# Designing a minibinder for a VOC domain-containing protein

The target is a VOC domain-containing protein.

Target sequence: MKLFKDSIFWVEIAVSDFDRAKKFYSTIYDYDMPDIDTGDGRMGFLPHDRDAGGIGAAIVSGPDYTPANIGIKIVLNGGKDLGEVLKRVEKAGGKVISPKKQVSPSFGCLGTFEDTEGNVVSLHSMQ

Starting binder sequence: SNSLELGEDTVTINLAEGGRKATIVVDINEFLDAKSKKELLKHINALRRRMKREVSPDKARFMLFMFLRELRYRKEKRAR

All structures and outcomes here are computed predictions, with nothing measured in a laboratory.

## The Ile36 to Asp40 stretch and the target's aromatic patch

Problem: What happens on changing leucine 68 to methionine in the binder's helix 3?

Solution: Computed binding goes down. Leu68 rests against target Ile36 and Thr38, whereas the methionine candidate has no reliable predicted placement. This surface may prefer leucine's compact, branched shape. The starting design remains the parent sequence, the best so far, on which each candidate is built.

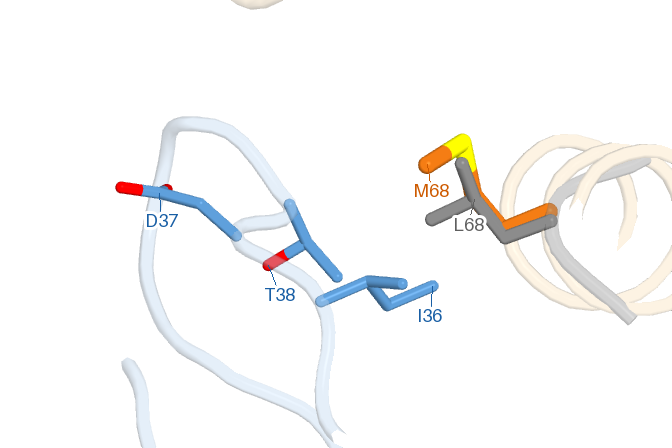
Binder leucine 68 to methionine near target Ile36 and Thr38, with the old side chain gray, the new one orange and target residues blue. These views use one predicted model apiece and draw its polar contacts as dashes; the text counts only contacts that most of the models share.

Problem: How does arginine 69 to lysine, also in helix 3, fare?

Solution: Computed binding holds about level, so the parent sequence stays. Arg69 lies against target Trp10 and Phe45, while lysine keeps only Trp10. A new salt bridge between binder Arg80 and target Asp51 may offset the loss.

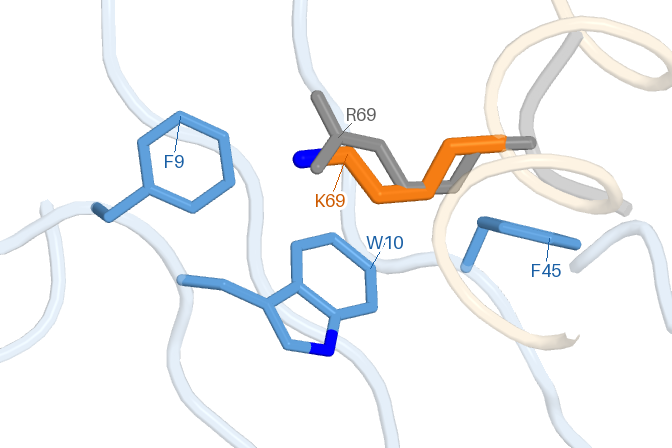
Binder arginine 69 to lysine beside target Phe9, Trp10 and Phe45.

Problem: What follows from arginine 48 to histidine in helix 2?

Solution: Computed binding falls, and arginine stays. Arg48 touches target Gly39 and forms a salt bridge with target Asp40. Histidine, shorter and mostly neutral, probably cannot do the same, though the candidate's placement is too uncertain to tell.

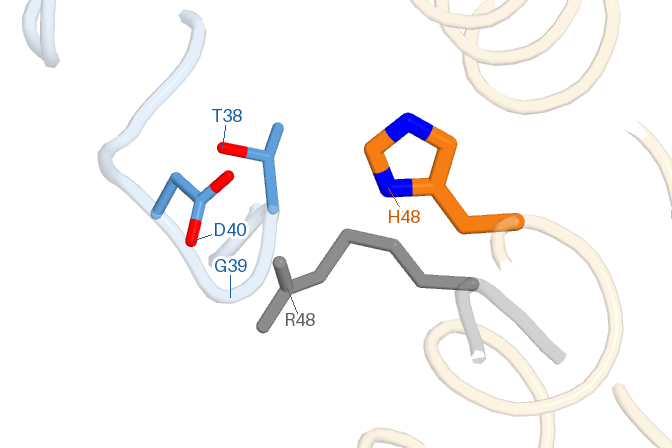
Binder arginine 48 to histidine near target Thr38, Gly39 and Asp40.

## Around the target's Glu12, Arg50 and Asp51

Problem: What if leucine 6 to valine in strand 1 accompanies phenylalanine 65 to glycine in helix 3?

Solution: The pair lowers computed binding and is dropped. Leu6 only grazes target Arg50, while Phe65 covers target Glu12, Thr38, Met43 and Val60. No dependable complex emerges. Removing the ring could leave a cavity, but neither replacement is tested alone.

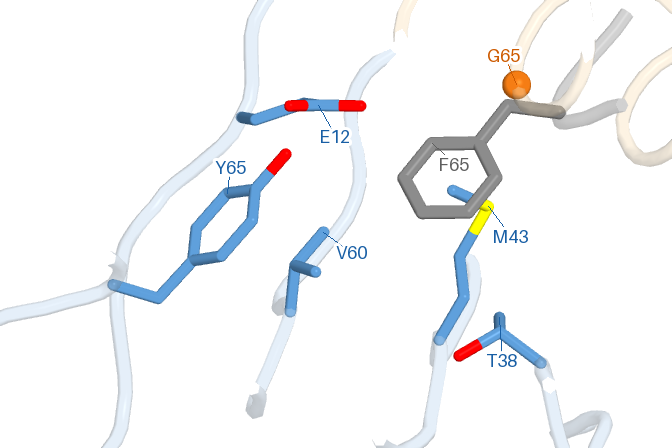
Binder phenylalanine 65 to glycine among target Glu12, Thr38, Met43 and Val60.

Problem: What does glutamate 70 to aspartate do in helix 3?

Solution: It sends computed binding down, so glutamate remains. Glu70 forms a salt bridge with target Arg50. Aspartate has the same charge, suggesting that reach matters, but its contacts here are uncertain.

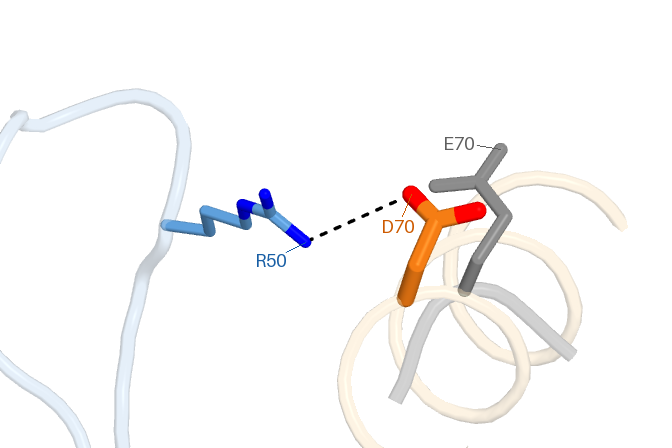
Binder glutamate 70 to aspartate beside target Arg50.

Problem: How does tyrosine 73 to arginine, a turn further along, compare?

Solution: Computed binding goes down, and tyrosine is retained. Tyr73 leans on target Arg50 and hydrogen bonds to target Asp51. The candidate cannot be placed reliably, perhaps because the two arginines repel each other.

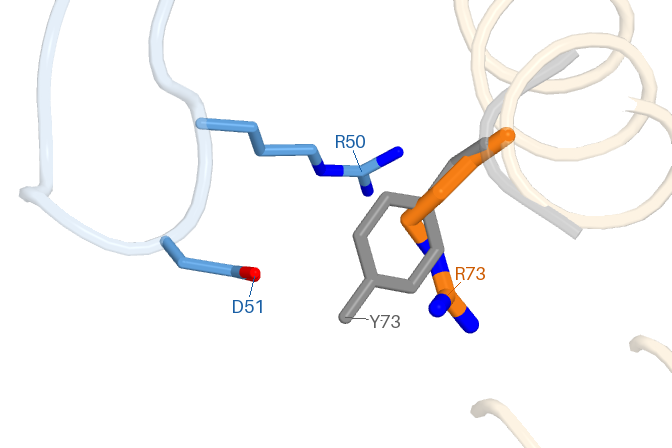
Binder tyrosine 73 to arginine near target Arg50 and Asp51.

Problem: What comes of glutamate 70 to tryptophan?

Solution: Computed binding drops, leaving the parent sequence unchanged. A bulky neutral ring cannot reproduce the salt bridge to target Arg50, and no clear binding arrangement is predicted. Together with the aspartate result, this suggests that both charge and length count.

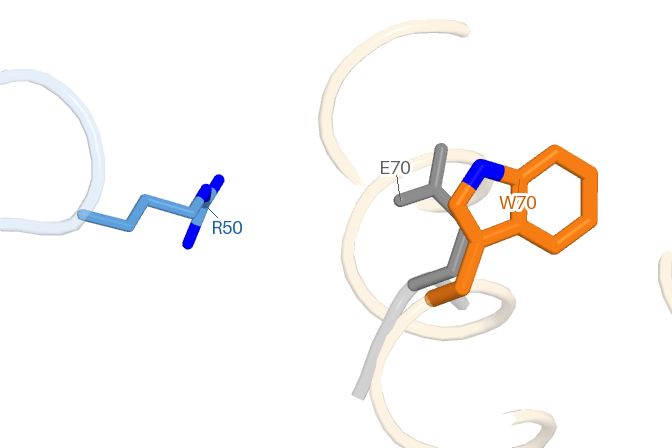
Binder glutamate 70 to tryptophan beside target Arg50.

## The binder's helix 2 and the end of helix 3

Problem: What is the effect of isoleucine 44 to glutamine in helix 2?

Solution: Computed binding declines, so isoleucine stays. Ile44 nestles against target Ile36 and Thr38. A polar amide probably suits that packing less well, although the new contacts cannot be trusted.

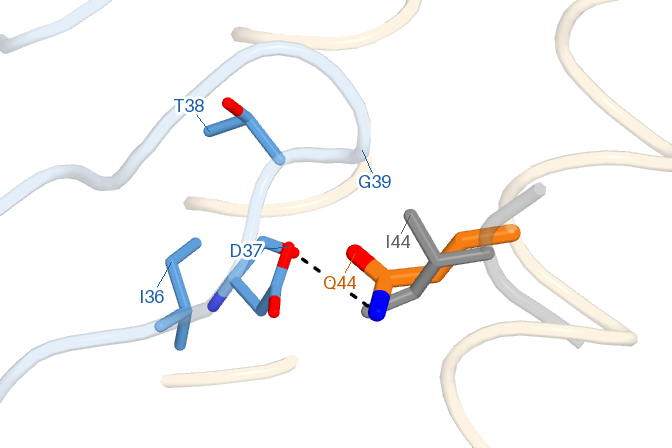
Binder isoleucine 44 to glutamine along target Ile36 to Gly39.

Problem: How do glutamate 76 to isoleucine and lysine 77 to tyrosine fare together in helix 3?

Solution: Computed binding goes down, and neither is kept. Glu76 only brushes target Pro34, while Lys77 forms a salt bridge with target Asp51. Losing that bridge might explain the candidate's uncertain placement, but the two effects cannot be separated.

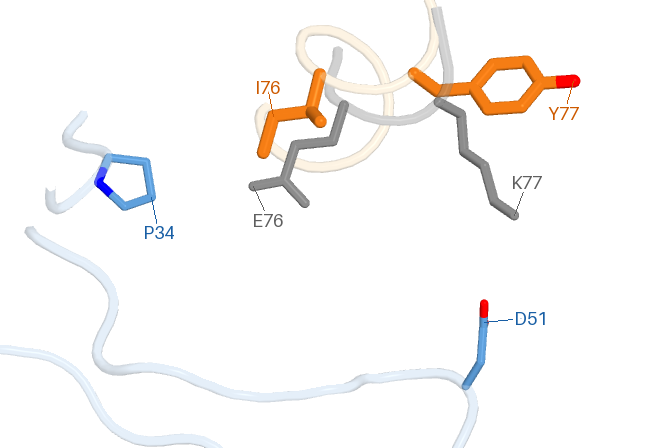
Binder glutamate 76 to isoleucine and lysine 77 to tyrosine near target Pro34 and Asp51.

Problem: What about leucine 41 to glutamine in helix 2?

Solution: This lowers computed binding and is set aside. Leu41 sits against target Asp37, and the candidate finds no convincing fit. Despite that neighbour's charge, the position may depend on leucine's nonpolar shape.

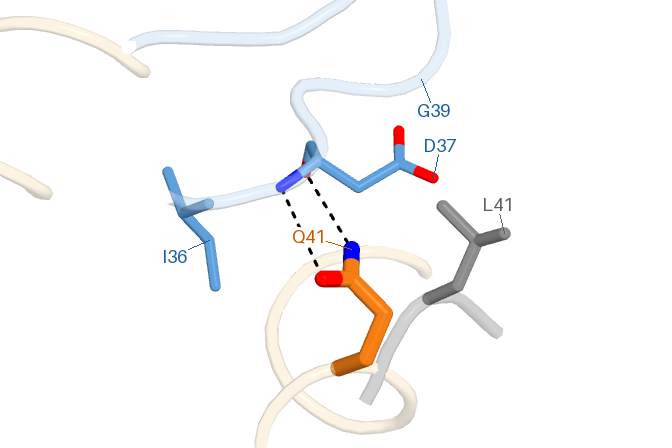
Binder leucine 41 to glutamine near target Ile36, Asp37 and Gly39.

## The middle of the binder's helix 3 and an outlying loop

Problem: What happens with phenylalanine 65 to arginine?

Solution: Computed binding goes up sharply, and this candidate becomes the parent sequence. Like phenylalanine, Arg65 contacts target Glu12, Met43 and Val60. It gives up target Thr38 but adds a salt bridge to Glu12, along with packing and a hydrogen bond to target Tyr65. The site appears to suit a long carbon chain with a positive tip.

Nearby contacts also shift. Binder Arg61 loses its hydrogen bond to target Tyr65 and takes over the salt bridge to target Asp40 from binder Arg48, which now hydrogen bonds to the backbone of target Thr38.

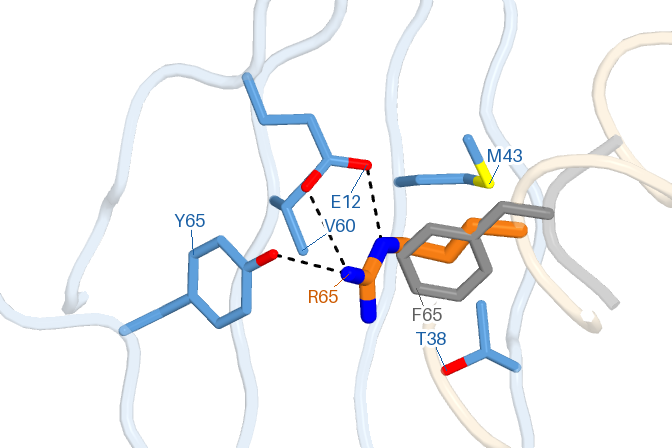
Binder phenylalanine 65 to arginine among target Glu12, Met43, Val60 and Tyr65.

Problem: What does glutamate 8 to aspartate do in a binder loop?

Solution: Computed binding hardly moves, and the parent sequence stands. Neither side chain has a lasting contact with the target. Binder Leu68 loses touch with target Met43 at no apparent cost.

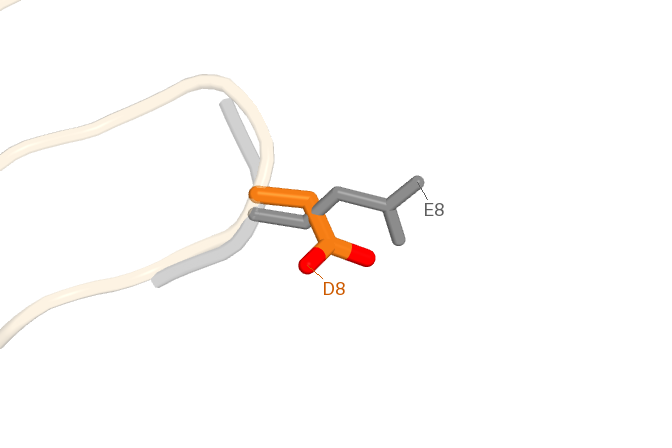
Binder glutamate 8 to aspartate, with no target residue near enough to draw.

Problem: How does arginine 72 to glutamine in helix 3 fare?

Solution: Computed binding rises, and Gln72 joins the parent sequence. Both side chains lie against target Pro34 and Phe45. Elsewhere, binder Ile44 leaves target Ile36, and binder Arg48 loses its hydrogen bond to target Thr38. These contacts do not explain the gain.

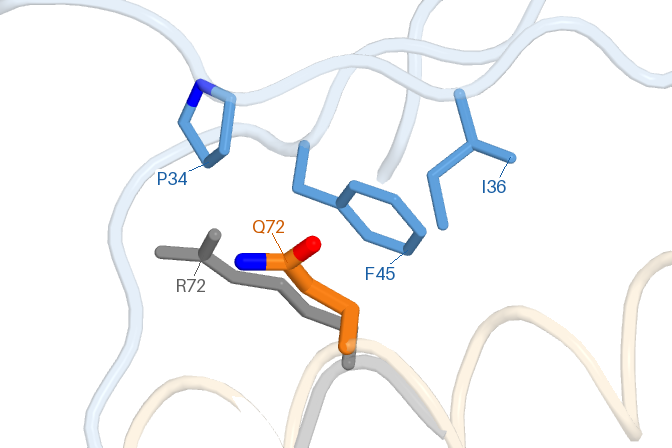
Binder arginine 72 to glutamine near target Pro34, Ile36 and Phe45.

Problem: What results from combining arginine 65 to asparagine with glutamate 70 to aspartate?

Solution: Computed binding falls steeply, so both are discarded. Asn65 hydrogen bonds to target Glu12 and Tyr65 and touches target Met43, but lacks arginine's salt bridge and its contact with target Val60. Asp70 still pairs with target Arg50. Since aspartate alone lowers computed binding in an earlier candidate, asparagine cannot take all the blame.

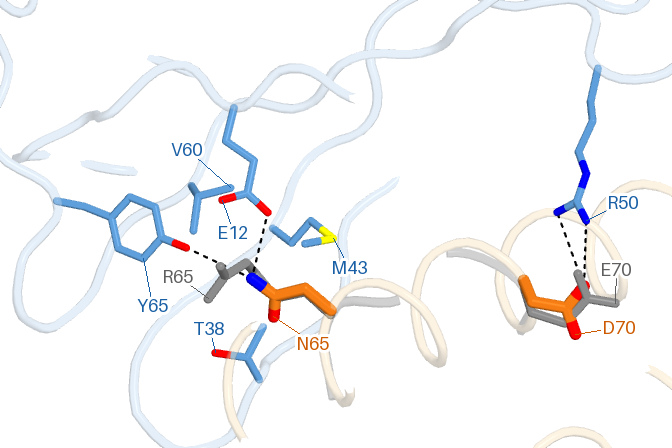
Binder arginine 65 to asparagine and glutamate 70 to aspartate with target Glu12, Met43, Arg50 and Tyr65.

Problem: What follows from glutamine 72 to isoleucine?

Solution: Computed binding goes far down, and glutamine stays. Isoleucine keeps target Phe45 but trades target Pro34 for Ile36. Binder Arg61 and Arg65 also lose contact with target Pro63 and Val60, respectively. Branching near the backbone, absent in glutamine and arginine, may alter how the helix sits.

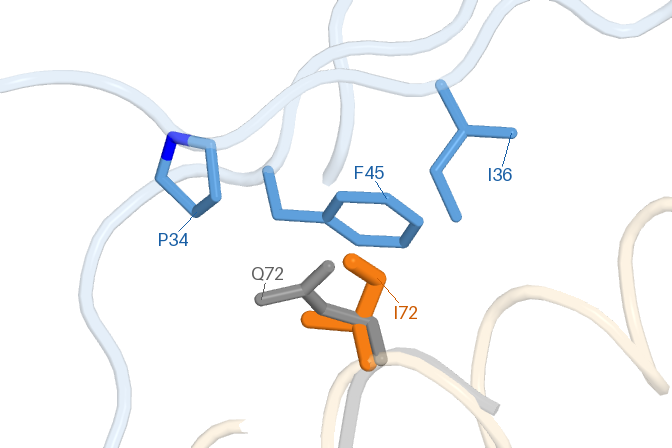
Binder glutamine 72 to isoleucine near target Pro34, Ile36 and Phe45.

## Along the target's Ile36 and Thr38

Problem: What if lysine 52 to phenylalanine in helix 2 comes with leucine 71 to tyrosine in helix 3?

Solution: Computed binding goes up, and both enter the parent sequence. Lys52 has no stable target contact, while Phe52 just grazes target Asp40. Tyr71 settles against target Ile36, which Leu71 only brushes in the preceding parent, and binder Arg69 gains contact with target Phe45. Fuller packing may be the reason, but the credit belongs to the pair.

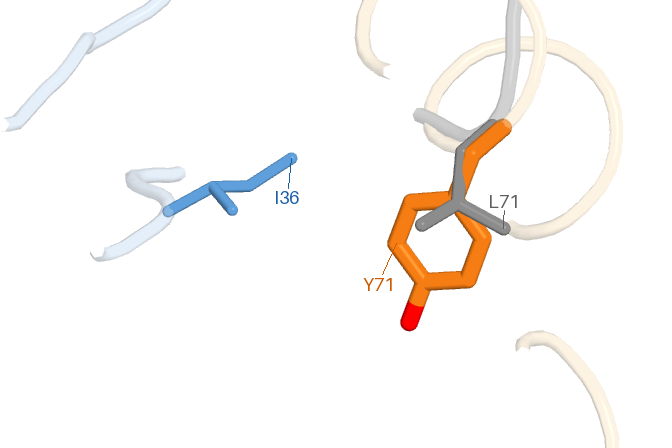
Binder leucine 71 to tyrosine beside target Ile36.

Problem: How do leucine 41 to phenylalanine and arginine 48 to proline fare together in helix 2?

Solution: Computed binding plunges, and neither carries forward. Leu41 and Arg48 contact target Asp37 and Gly39, respectively, whereas the candidate has no trustworthy placement. Proline may disrupt the helix, or phenylalanine may crowd its neighbours.

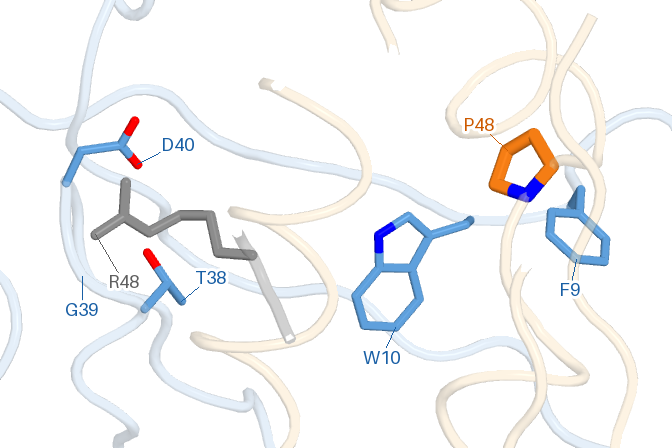
Binder arginine 48 to proline, laid onto the earlier design's pose, with target Thr38, Gly39 and Asp40.

Problem: What is the effect of isoleucine 44 to valine?

Solution: Computed binding is essentially unchanged, so isoleucine remains. Both residues meet target Thr38. Given the glutamine result, a branched, nonpolar side chain seems to matter more here than exact size.

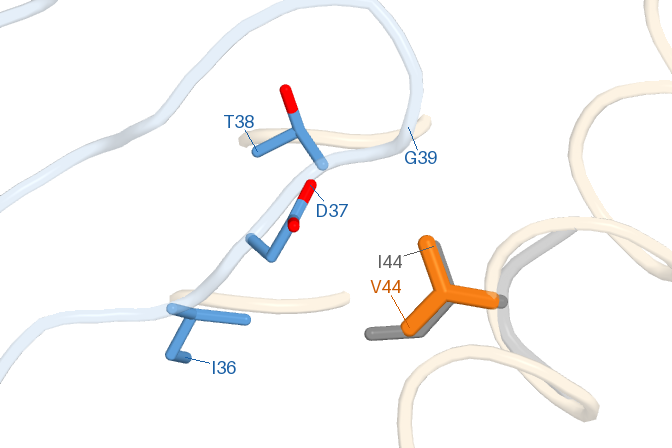
Binder isoleucine 44 to valine along target Ile36 to Gly39.

Problem: What happens with leucine 68 to arginine in helix 3?

Solution: Computed binding goes down heavily, and leucine is retained. Leu68 fits among target Ile36, Thr38 and Met43. The candidate yields no reliable complex, plausibly because a long, charged side chain suits this largely nonpolar spot poorly. The loss with methionine suggests that shape matters too.

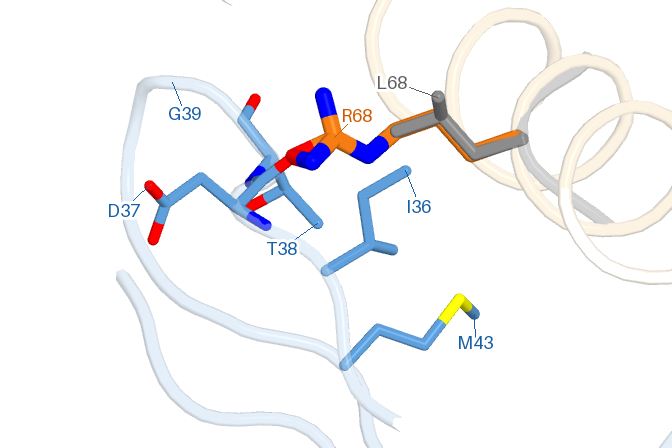
Binder leucine 68 to arginine near target Ile36, Thr38 and Met43.

## The whole interface

The best design carries phenylalanine 65 to arginine, arginine 72 to glutamine, lysine 52 to phenylalanine and leucine 71 to tyrosine. Its computed binding is far above that of the start, and its interface is predicted with confidence.

Final binder sequence: SNSLELGEDTVTINLAEGGRKATIVVDINEFLDAKSKKELLKHINALRRRMFREVSPDKARFMLRMFLREYQYRKEKRAR

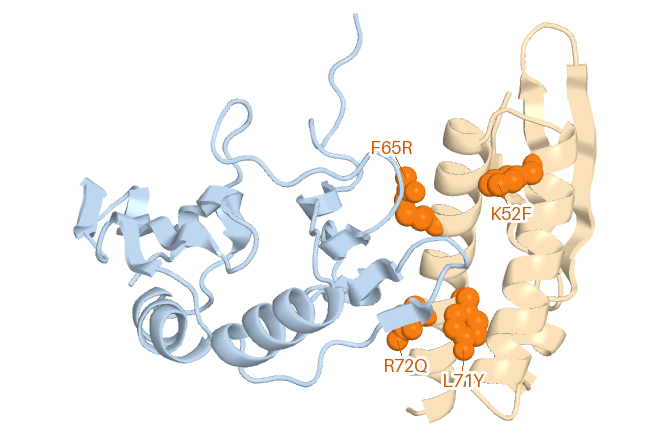
The final complex, with the target pale blue, the binder pale orange and side chains that differ from the start as orange spheres.

The predictions favor a binder whose helix 3 combines close packing with well-placed charges. They prefer arginine at position 65, reaching target Glu12 and Tyr65, and leucine at 68, against target Ile36, Thr38 and Met43. Binder Glu70 and Tyr73 suit the target's Arg50 and Asp51 patch. Glutamine is the best residue tried at 72, while 69 accepts arginine or lysine against target Trp10. Binder Phe52 and Tyr71 are supported only as a pair. On helix 2, the predictions favor leucine at 41, isoleucine or valine at 44, and arginine at 48.

They argue against glutamine at binder positions 41 and 44, histidine at 48, longer side chains at 68, a shorter acid or bulky ring at 70, isoleucine at 72 and arginine at 73. Proline at 48 and small residues at 65 also look unfavorable, though each is seen only alongside another replacement.